# Side-chain changes in a minibinder against a small zinc finger protein

The target is a bacterial small CPxCG-related zinc finger protein.

Target sequence: MHRSEAEELEQCASCGAEVAPEDRTFPISDEEVLCFACAVRRGGAFDDPHDRWSAPPDISDLVRTRP

Starting minibinder sequence: HSSREERIMRYQAKLAKISRRIDELVAGRESLSASDKVQLNYYYLLFKKIYRHSRRAGGPGAVERRMLRRAKAIARRFLGQ

Here is the predicted structure of the unmutated complex.
Amino acid sequence: MHRSEAEELEQCASCGAEVAPEDRTFPISDEEVLCFACAVRRGGAFDDPHDRWSAPPDISDLVRTRP
Amino acid sequence: HSSREERIMRYQAKLAKISRRIDELVAGRESLSASDKVQLNYYYLLFKKIYRHSRRAGGPGAVERRMLRRAKAIARRFLGQ
């Protein structure tokens, strides 16, 4: 059930923190994101003038979900 | 804390900016380096995320739908998606 007044929040795949759509994040897939803090902690570097990640975070443990 | 209308306006501005970044990245190119493919994939995933949130808020119009179609076509061409 969607609500017209409420902003839908996502959860960081690493720490579970709620993030807004406009928050600076690193999208992992169509369904998962990292919050900024986790992305930086994992080695990410964000280039503000170009609105991009100049170095990606290490997500090798997150995108491999097989046993 | 923002009103729905303010959020929609910010989403639409963000979508336009990302669409411009995608266009600039691929302009005049027949192929992309591995590094540029990573950047395109980031922009495309981000575009789709913002678009989903804008759609749930009731935001996208014809302009934004065309931007999405274009972003999909670019991703298919350069990323094989």

Every structure and outcome here is a computed prediction, and none has been measured in the lab.

## Binder helix 2 and its target neighbours

The binder's His53 rests against the target's Glu8, Glu10 and Pro21. Does H53Y improve binding, or is it a liability?

It is a predicted liability, so the starting design remains the running best. This candidate has no reliable modelled pose, which leaves no contacts to explain the result. The larger tyrosine ring may simply fit poorly.

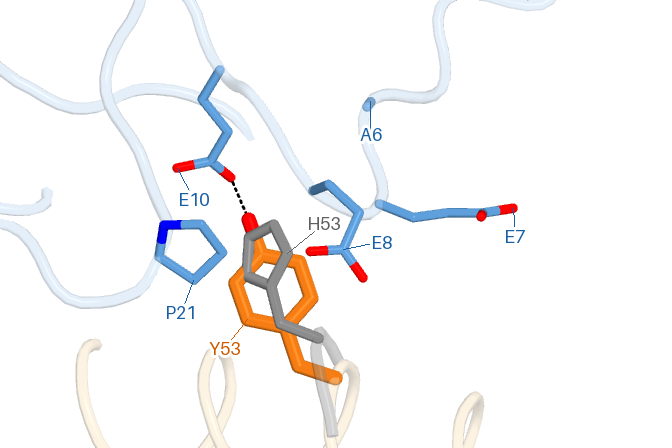
H53Y near the target's Glu8, Glu10 and Pro21, with the old side chain in gray, the new one in orange and target residues in blue. Only one of the repeated predictions is pictured each time, with dashes for its possible hydrogen bonds; some don't hold up in repeat predictions, and the text doesn't count them.

Neither Ser3 on binder helix 1 nor Ser35 on helix 2 keeps consistent contact with the target. Could S3P+S35M weaken the interaction?

Unlikely: it is predicted to strengthen it, and both changes enter the running best. Met35 lies against the target's Ser54 and Pro56, while Pro3 makes no lasting contact. Elsewhere, binder Tyr42 reaches the target's Phe46, and binder Arg21 and Tyr43 engage its Asp51 as Lys17 lets go. Methionine probably covers surface that serine cannot reach, but neither change is tried alone, so the credit cannot be assigned.

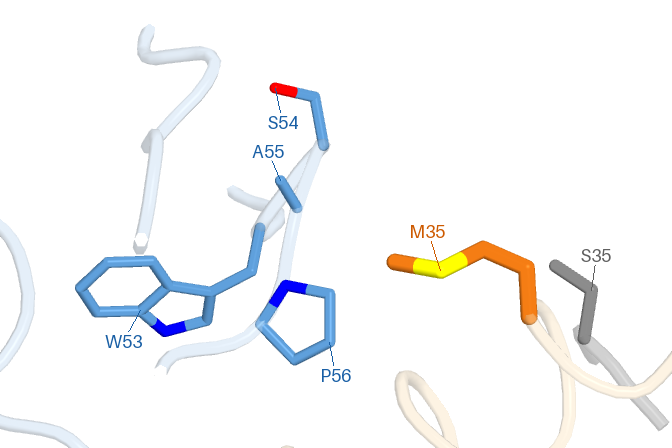
S35M beside the target's Trp53, Ser54, Ala55 and Pro56.

The binder's Gln39 leans on the target's Arg52 and hydrogen-bonds to the backbone of its Trp53. Does Q39N help or hurt?

It helps a great deal in the prediction, and this candidate becomes the running best. Asn39 keeps both interactions, and it and binder Met35 now also fit against the target's Trp53. Asparagine carries the same amide on a chain one carbon shorter, which may let the helix settle more snugly while preserving the hydrogen bond.

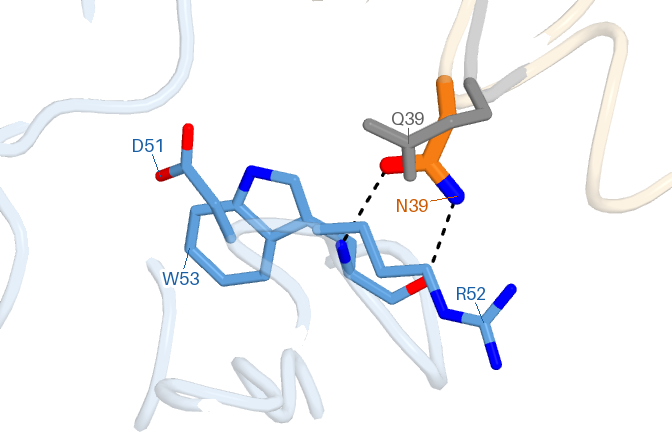
Q39N with the target's Asp51, Arg52 and Trp53.

One turn along, binder Tyr43 hydrogen-bonds to the backbone of the target's Asp51. Is Y43K a gain, a loss or neutral for binding?

A large predicted loss. Lys43 still makes the backbone bond, and the contact that disappears is a distant one, between binder His53 and target Glu8, so the contacts explain little. Perhaps the rigid ring matters, or a positive charge is unwelcome near the target's Arg52.

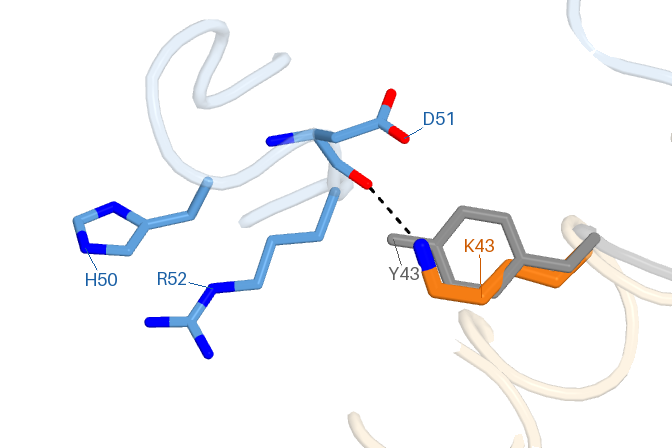
Y43K next to the target's His50, Asp51 and Arg52.

The binder's Leu45 sits on the target's Pro27 and Ser29. What would you expect from L45R?

Expect much weaker binding. Arg45 forms a salt bridge with the target's Glu10 and a hydrogen bond to its Asp30 backbone, but the binder shifts. Although other contacts appear, binder Arg10 and Lys48 lose their salt bridges to target Glu22 and Asp30. Accommodating a long, charged side chain seems to disturb an arrangement that leucine supports.

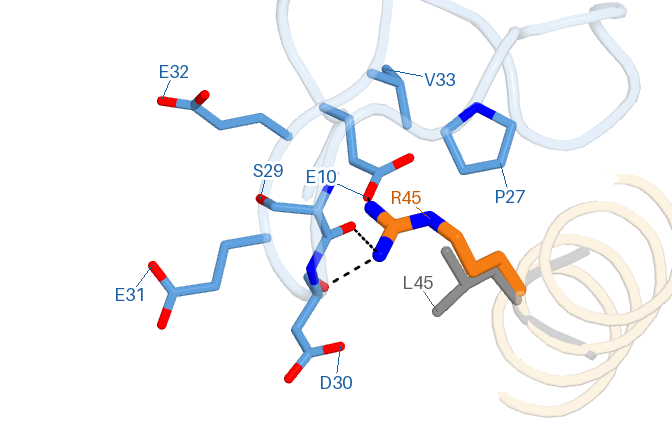
L45R among the target's Glu10, Pro27, Ser29 and Asp30, with the old binder laid onto the new pose.

Binder Arg7 touches the target's Glu7, while binder Asn39 holds the target's Arg52 and Trp53. Is R7Y+N39E an improvement or a liability?

A serious liability, according to the prediction. No dependable pose emerges, so the new contacts are unknown. Glutamate is longer than asparagine and lacks its hydrogen-bond donor, which could spoil the fit, but the change at position 7 may also be responsible.

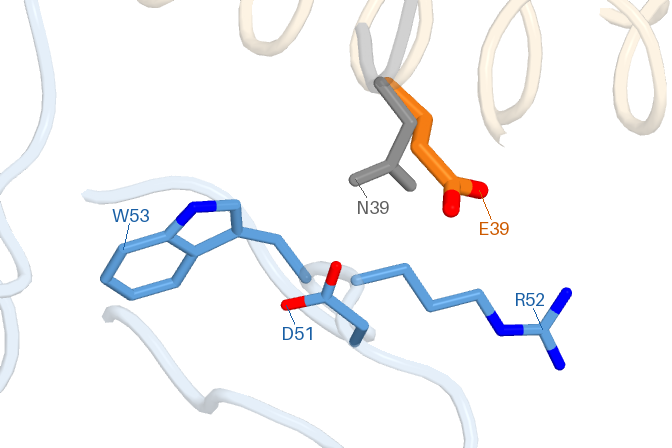
N39E near the target's Asp51, Arg52 and Trp53, with the candidate laid onto the earlier design's pose.

The running best still has Leu45 against the target's Pro27 and Ser29. Could L45E weaken the interaction?

Yes, it is expected to weaken it sharply. Glu45 still touches Pro27 but brings a negative charge close to the target's Asp30. Among other losses, binder Arg52 gives up its hydrogen bond to that residue's backbone. Charge repulsion probably adds to the cost of removing a hydrophobic side chain.

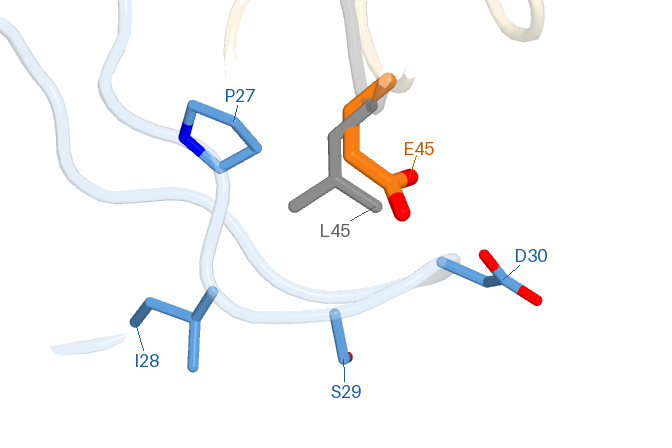
L45E alongside the target's Pro27, Ile28, Ser29 and Asp30.

## The patch around target Glu10 and Pro21

In the running best, His53 contacts the target's Glu8 and Pro21. Does H53R help or hurt?

Neither: predicted binding is about the same, and histidine stays. Arg53 keeps both contacts and adds a salt bridge to the target's Glu10, while the bridge from binder Arg10 to target Glu22 disappears. Arginine appears to suit these acidic surroundings, though the gain and loss may cancel.

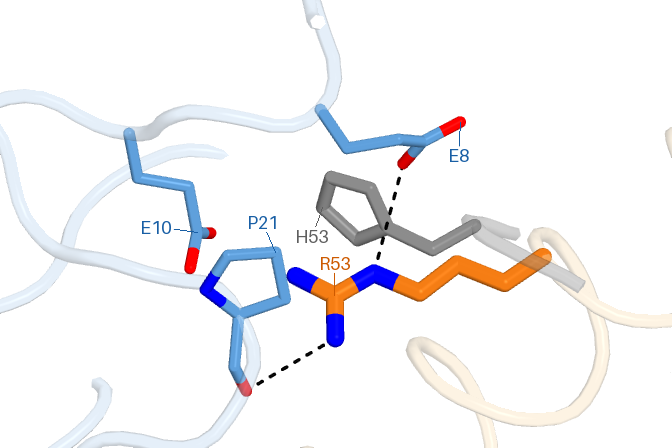
H53R with the target's Glu8, Glu10 and Pro21.

Binder Lys49 lies along the target's Glu10 and forms a salt bridge with it, and binder Ile50 touches the target's Pro21. Would you call K49E+I50A a gain, a loss or neutral?

A heavy loss in computed binding. Glu49 faces the like charge of Glu10, Ala50 makes no regular contact, and binder His53 comes away from the target's Glu8 and Pro21. Repulsion and lost hydrophobic contact are both plausible causes, and this pair cannot separate them.

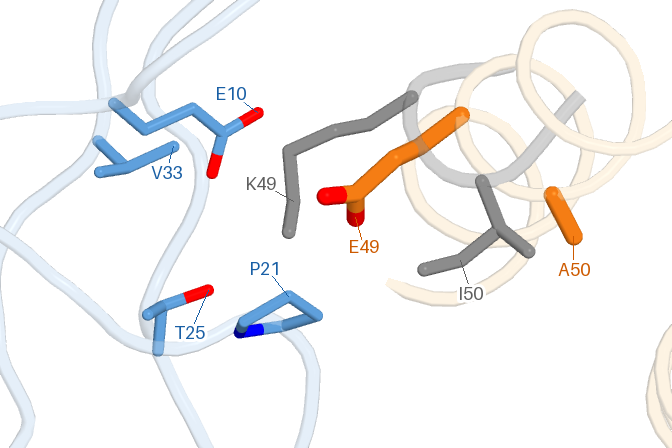
K49E+I50A near the target's Glu10, Pro21, Thr25 and Val33.

Binder Tyr43 bonds to the target's Asp51 backbone, and binder His53 meets the target's Glu8 and Pro21. What should happen with Y43N+H53M?

Expect far weaker binding. Asn43 no longer holds the target, probably because it is too short, and Met53 keeps Pro21 but loses Glu8. Either change could account for the drop.

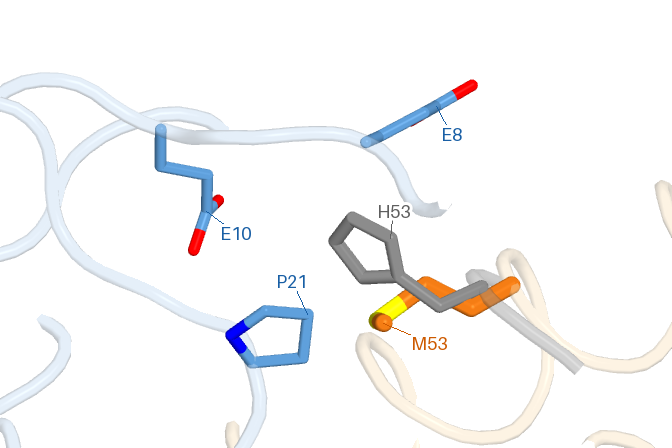
H53M beside the target's Glu8, Glu10 and Pro21.

## The strands carrying target Pro27 and Trp53

Binder Leu45 covers Pro27 and Ser29 on a target strand. Does L45M improve binding, or is it a liability?

It is predicted to be a major liability. Met45 touches the same residues, so the contacts do not explain why. With arginine and glutamate also faring badly, a reasonable inference is that this site prefers leucine's compact, branched shape, and hydrophobicity alone is not enough.

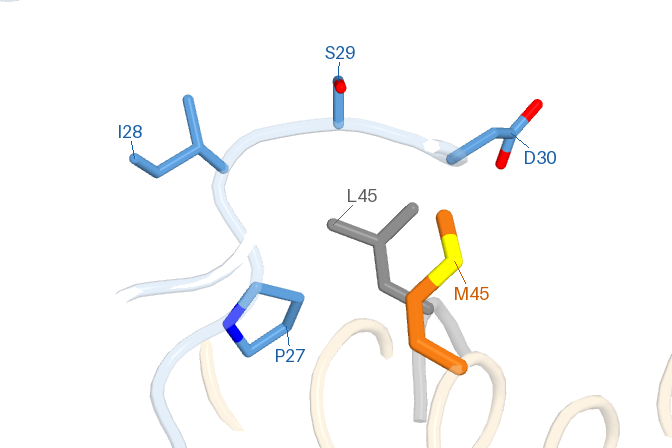
L45M with the target's Pro27, Ile28, Ser29 and Asp30.

The binder's Tyr42 nestles among the target's Pro27, Phe46 and Trp53. Could Y42H weaken the interaction?

Yes, and the modelled effect is large. His42 keeps Pro27 and Trp53 and even hydrogen-bonds to the latter, but it no longer reaches Phe46. Binder Arg10 also loses its salt bridge to target Glu22. The smaller, more polar ring probably fills this hydrophobic cluster less well.

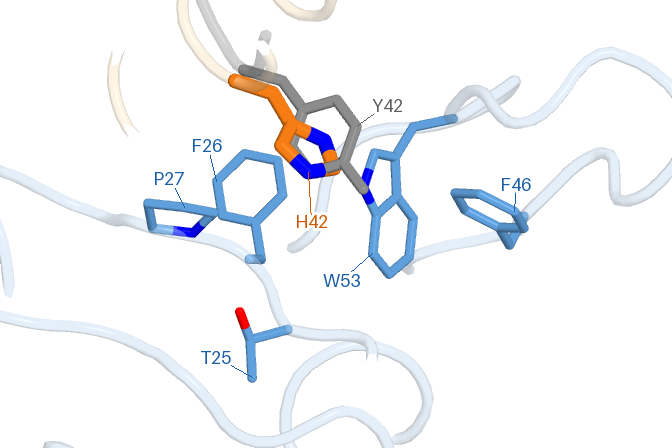
Y42H among the target's Pro27, Phe46 and Trp53.

Binder Asn39 fits against the target's Arg52 and Trp53, bonding to the latter's backbone, while the binder's own Arg52 bonds to the backbone of target Asp30. Does N39S+R52S help or hurt?

It hurts predicted binding badly. Ser39 retains only the contact with target Arg52, Ser52 has no stable partner, and binder Met35 slips off the target's Trp53 and Ala55. Losing both backbone hydrogen bonds is a likely cause, although each change's share is unknown.

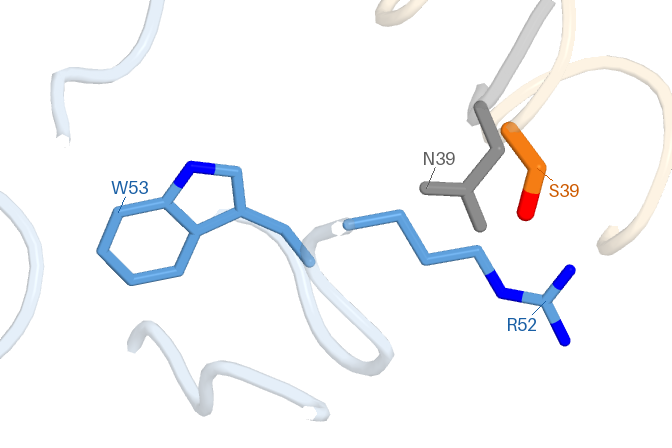
N39S next to the target's Arg52 and Trp53.

Binder Met35 stretches across the target's Trp53, Ser54, Ala55 and Pro56, and binder Tyr43 holds the backbone of target Asp51. Is M35F+Y43L a gain, a loss or neutral?

A large loss, as modelled. Phe35 touches only Trp53 and Ser54, and Leu43 makes no persistent contact. A stiff ring may follow this surface less well than methionine, and leucine has no hydroxyl for the hydrogen bond. Either or both could matter.

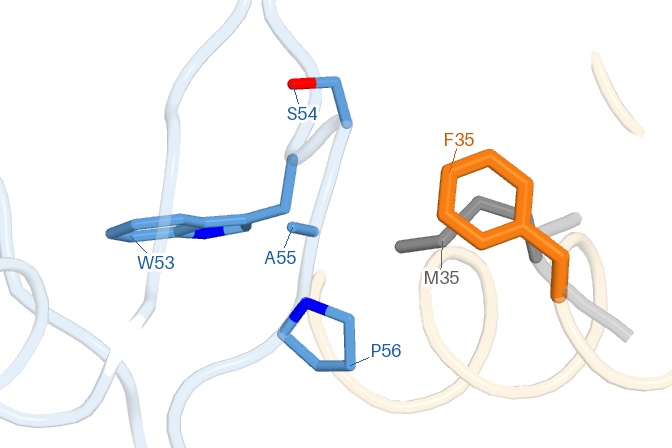
M35F against the target's Trp53, Ser54, Ala55 and Pro56.

## The acidic side chains of target Glu10 and Asp51

Binder Lys49 both rests on the target's Glu10 and pairs with its charge. What would you expect from K49L?

Expect stronger binding, and the change joins the running best. Leu49 stays against Glu10 without the salt bridge. Binder Leu45 now reaches target Ile28, binder Leu46 meets target Pro27, and binder Lys17 regains its bridge to target Asp51. Exposed salt bridges often contribute little because water competes for both charges, so closer nonpolar contact may be worth more here.

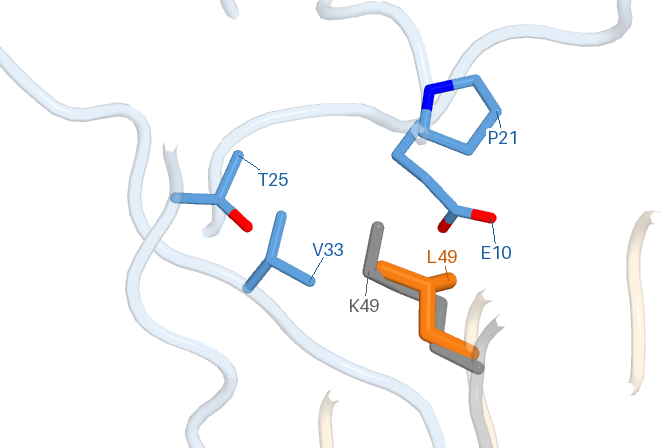
K49L near the target's Glu10, Pro21, Thr25 and Val33.

On binder helix 1, Arg21 forms a salt bridge with the target's Asp51. Does R21Y improve binding, or is it a liability?

Neither: the prediction is roughly neutral, and arginine stays. Tyr21 lies against Asp51 and hydrogen-bonds to it, which may make up for the missing charge pair.

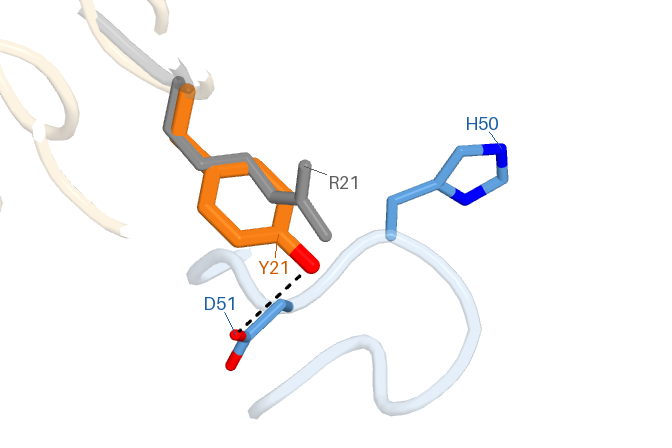
R21Y beside the target's His50 and Asp51.

## The interface as a whole

The best design overall carries S3P+S35M+Q39N+K49L, and its predicted binding is far better than that of the starting design.

Final sequence: HSPREERIMRYQAKLAKISRRIDELVAGRESLSAMDKVNLNYYYLLFKLIYRHSRRAGGPGAVERRMLRRAKAIARRFLGQ

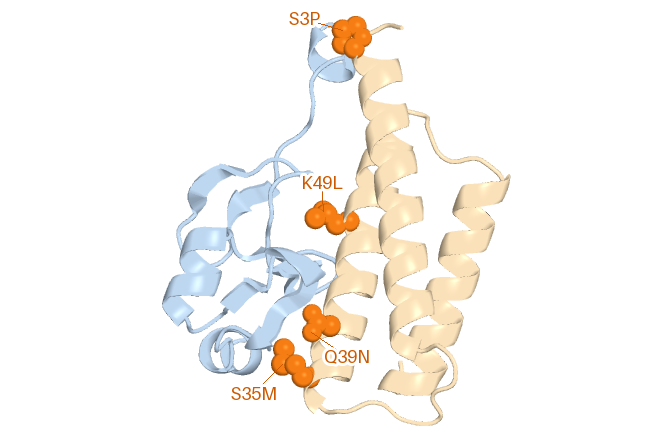
The final complex, with the target in pale blue, the binder in pale orange and the side chains that differ from the start as orange spheres.

The predictions favor a binder whose second helix fits closely over the target's strands. That means flexible Met35 along target Trp53 to Pro56, the short amide of Asn39 at the target's Trp53 backbone, and the large ring of Tyr42 among target Pro27, Phe46 and Trp53. They also favor tyrosine at binder position 43, reaching the target's Asp51 backbone, and specifically leucine at 45, over target Pro27 to Ser29.

Around this core there is more latitude. Binder position 49 does better with leucine than lysine, 53 accepts histidine or arginine, and 21 accepts arginine or tyrosine. The binder's Arg10, Lys17, Lys48 and Arg56 pair with acidic target residues in the modelled complex, though no candidate changes them.

The predictions argue against glutamate near the target's Glu10 or Asp30, tyrosine at binder position 53, and a smaller, more polar ring at 42. Above all, they discourage trading a well-fitting core side chain for a new salt bridge or hydrogen bond.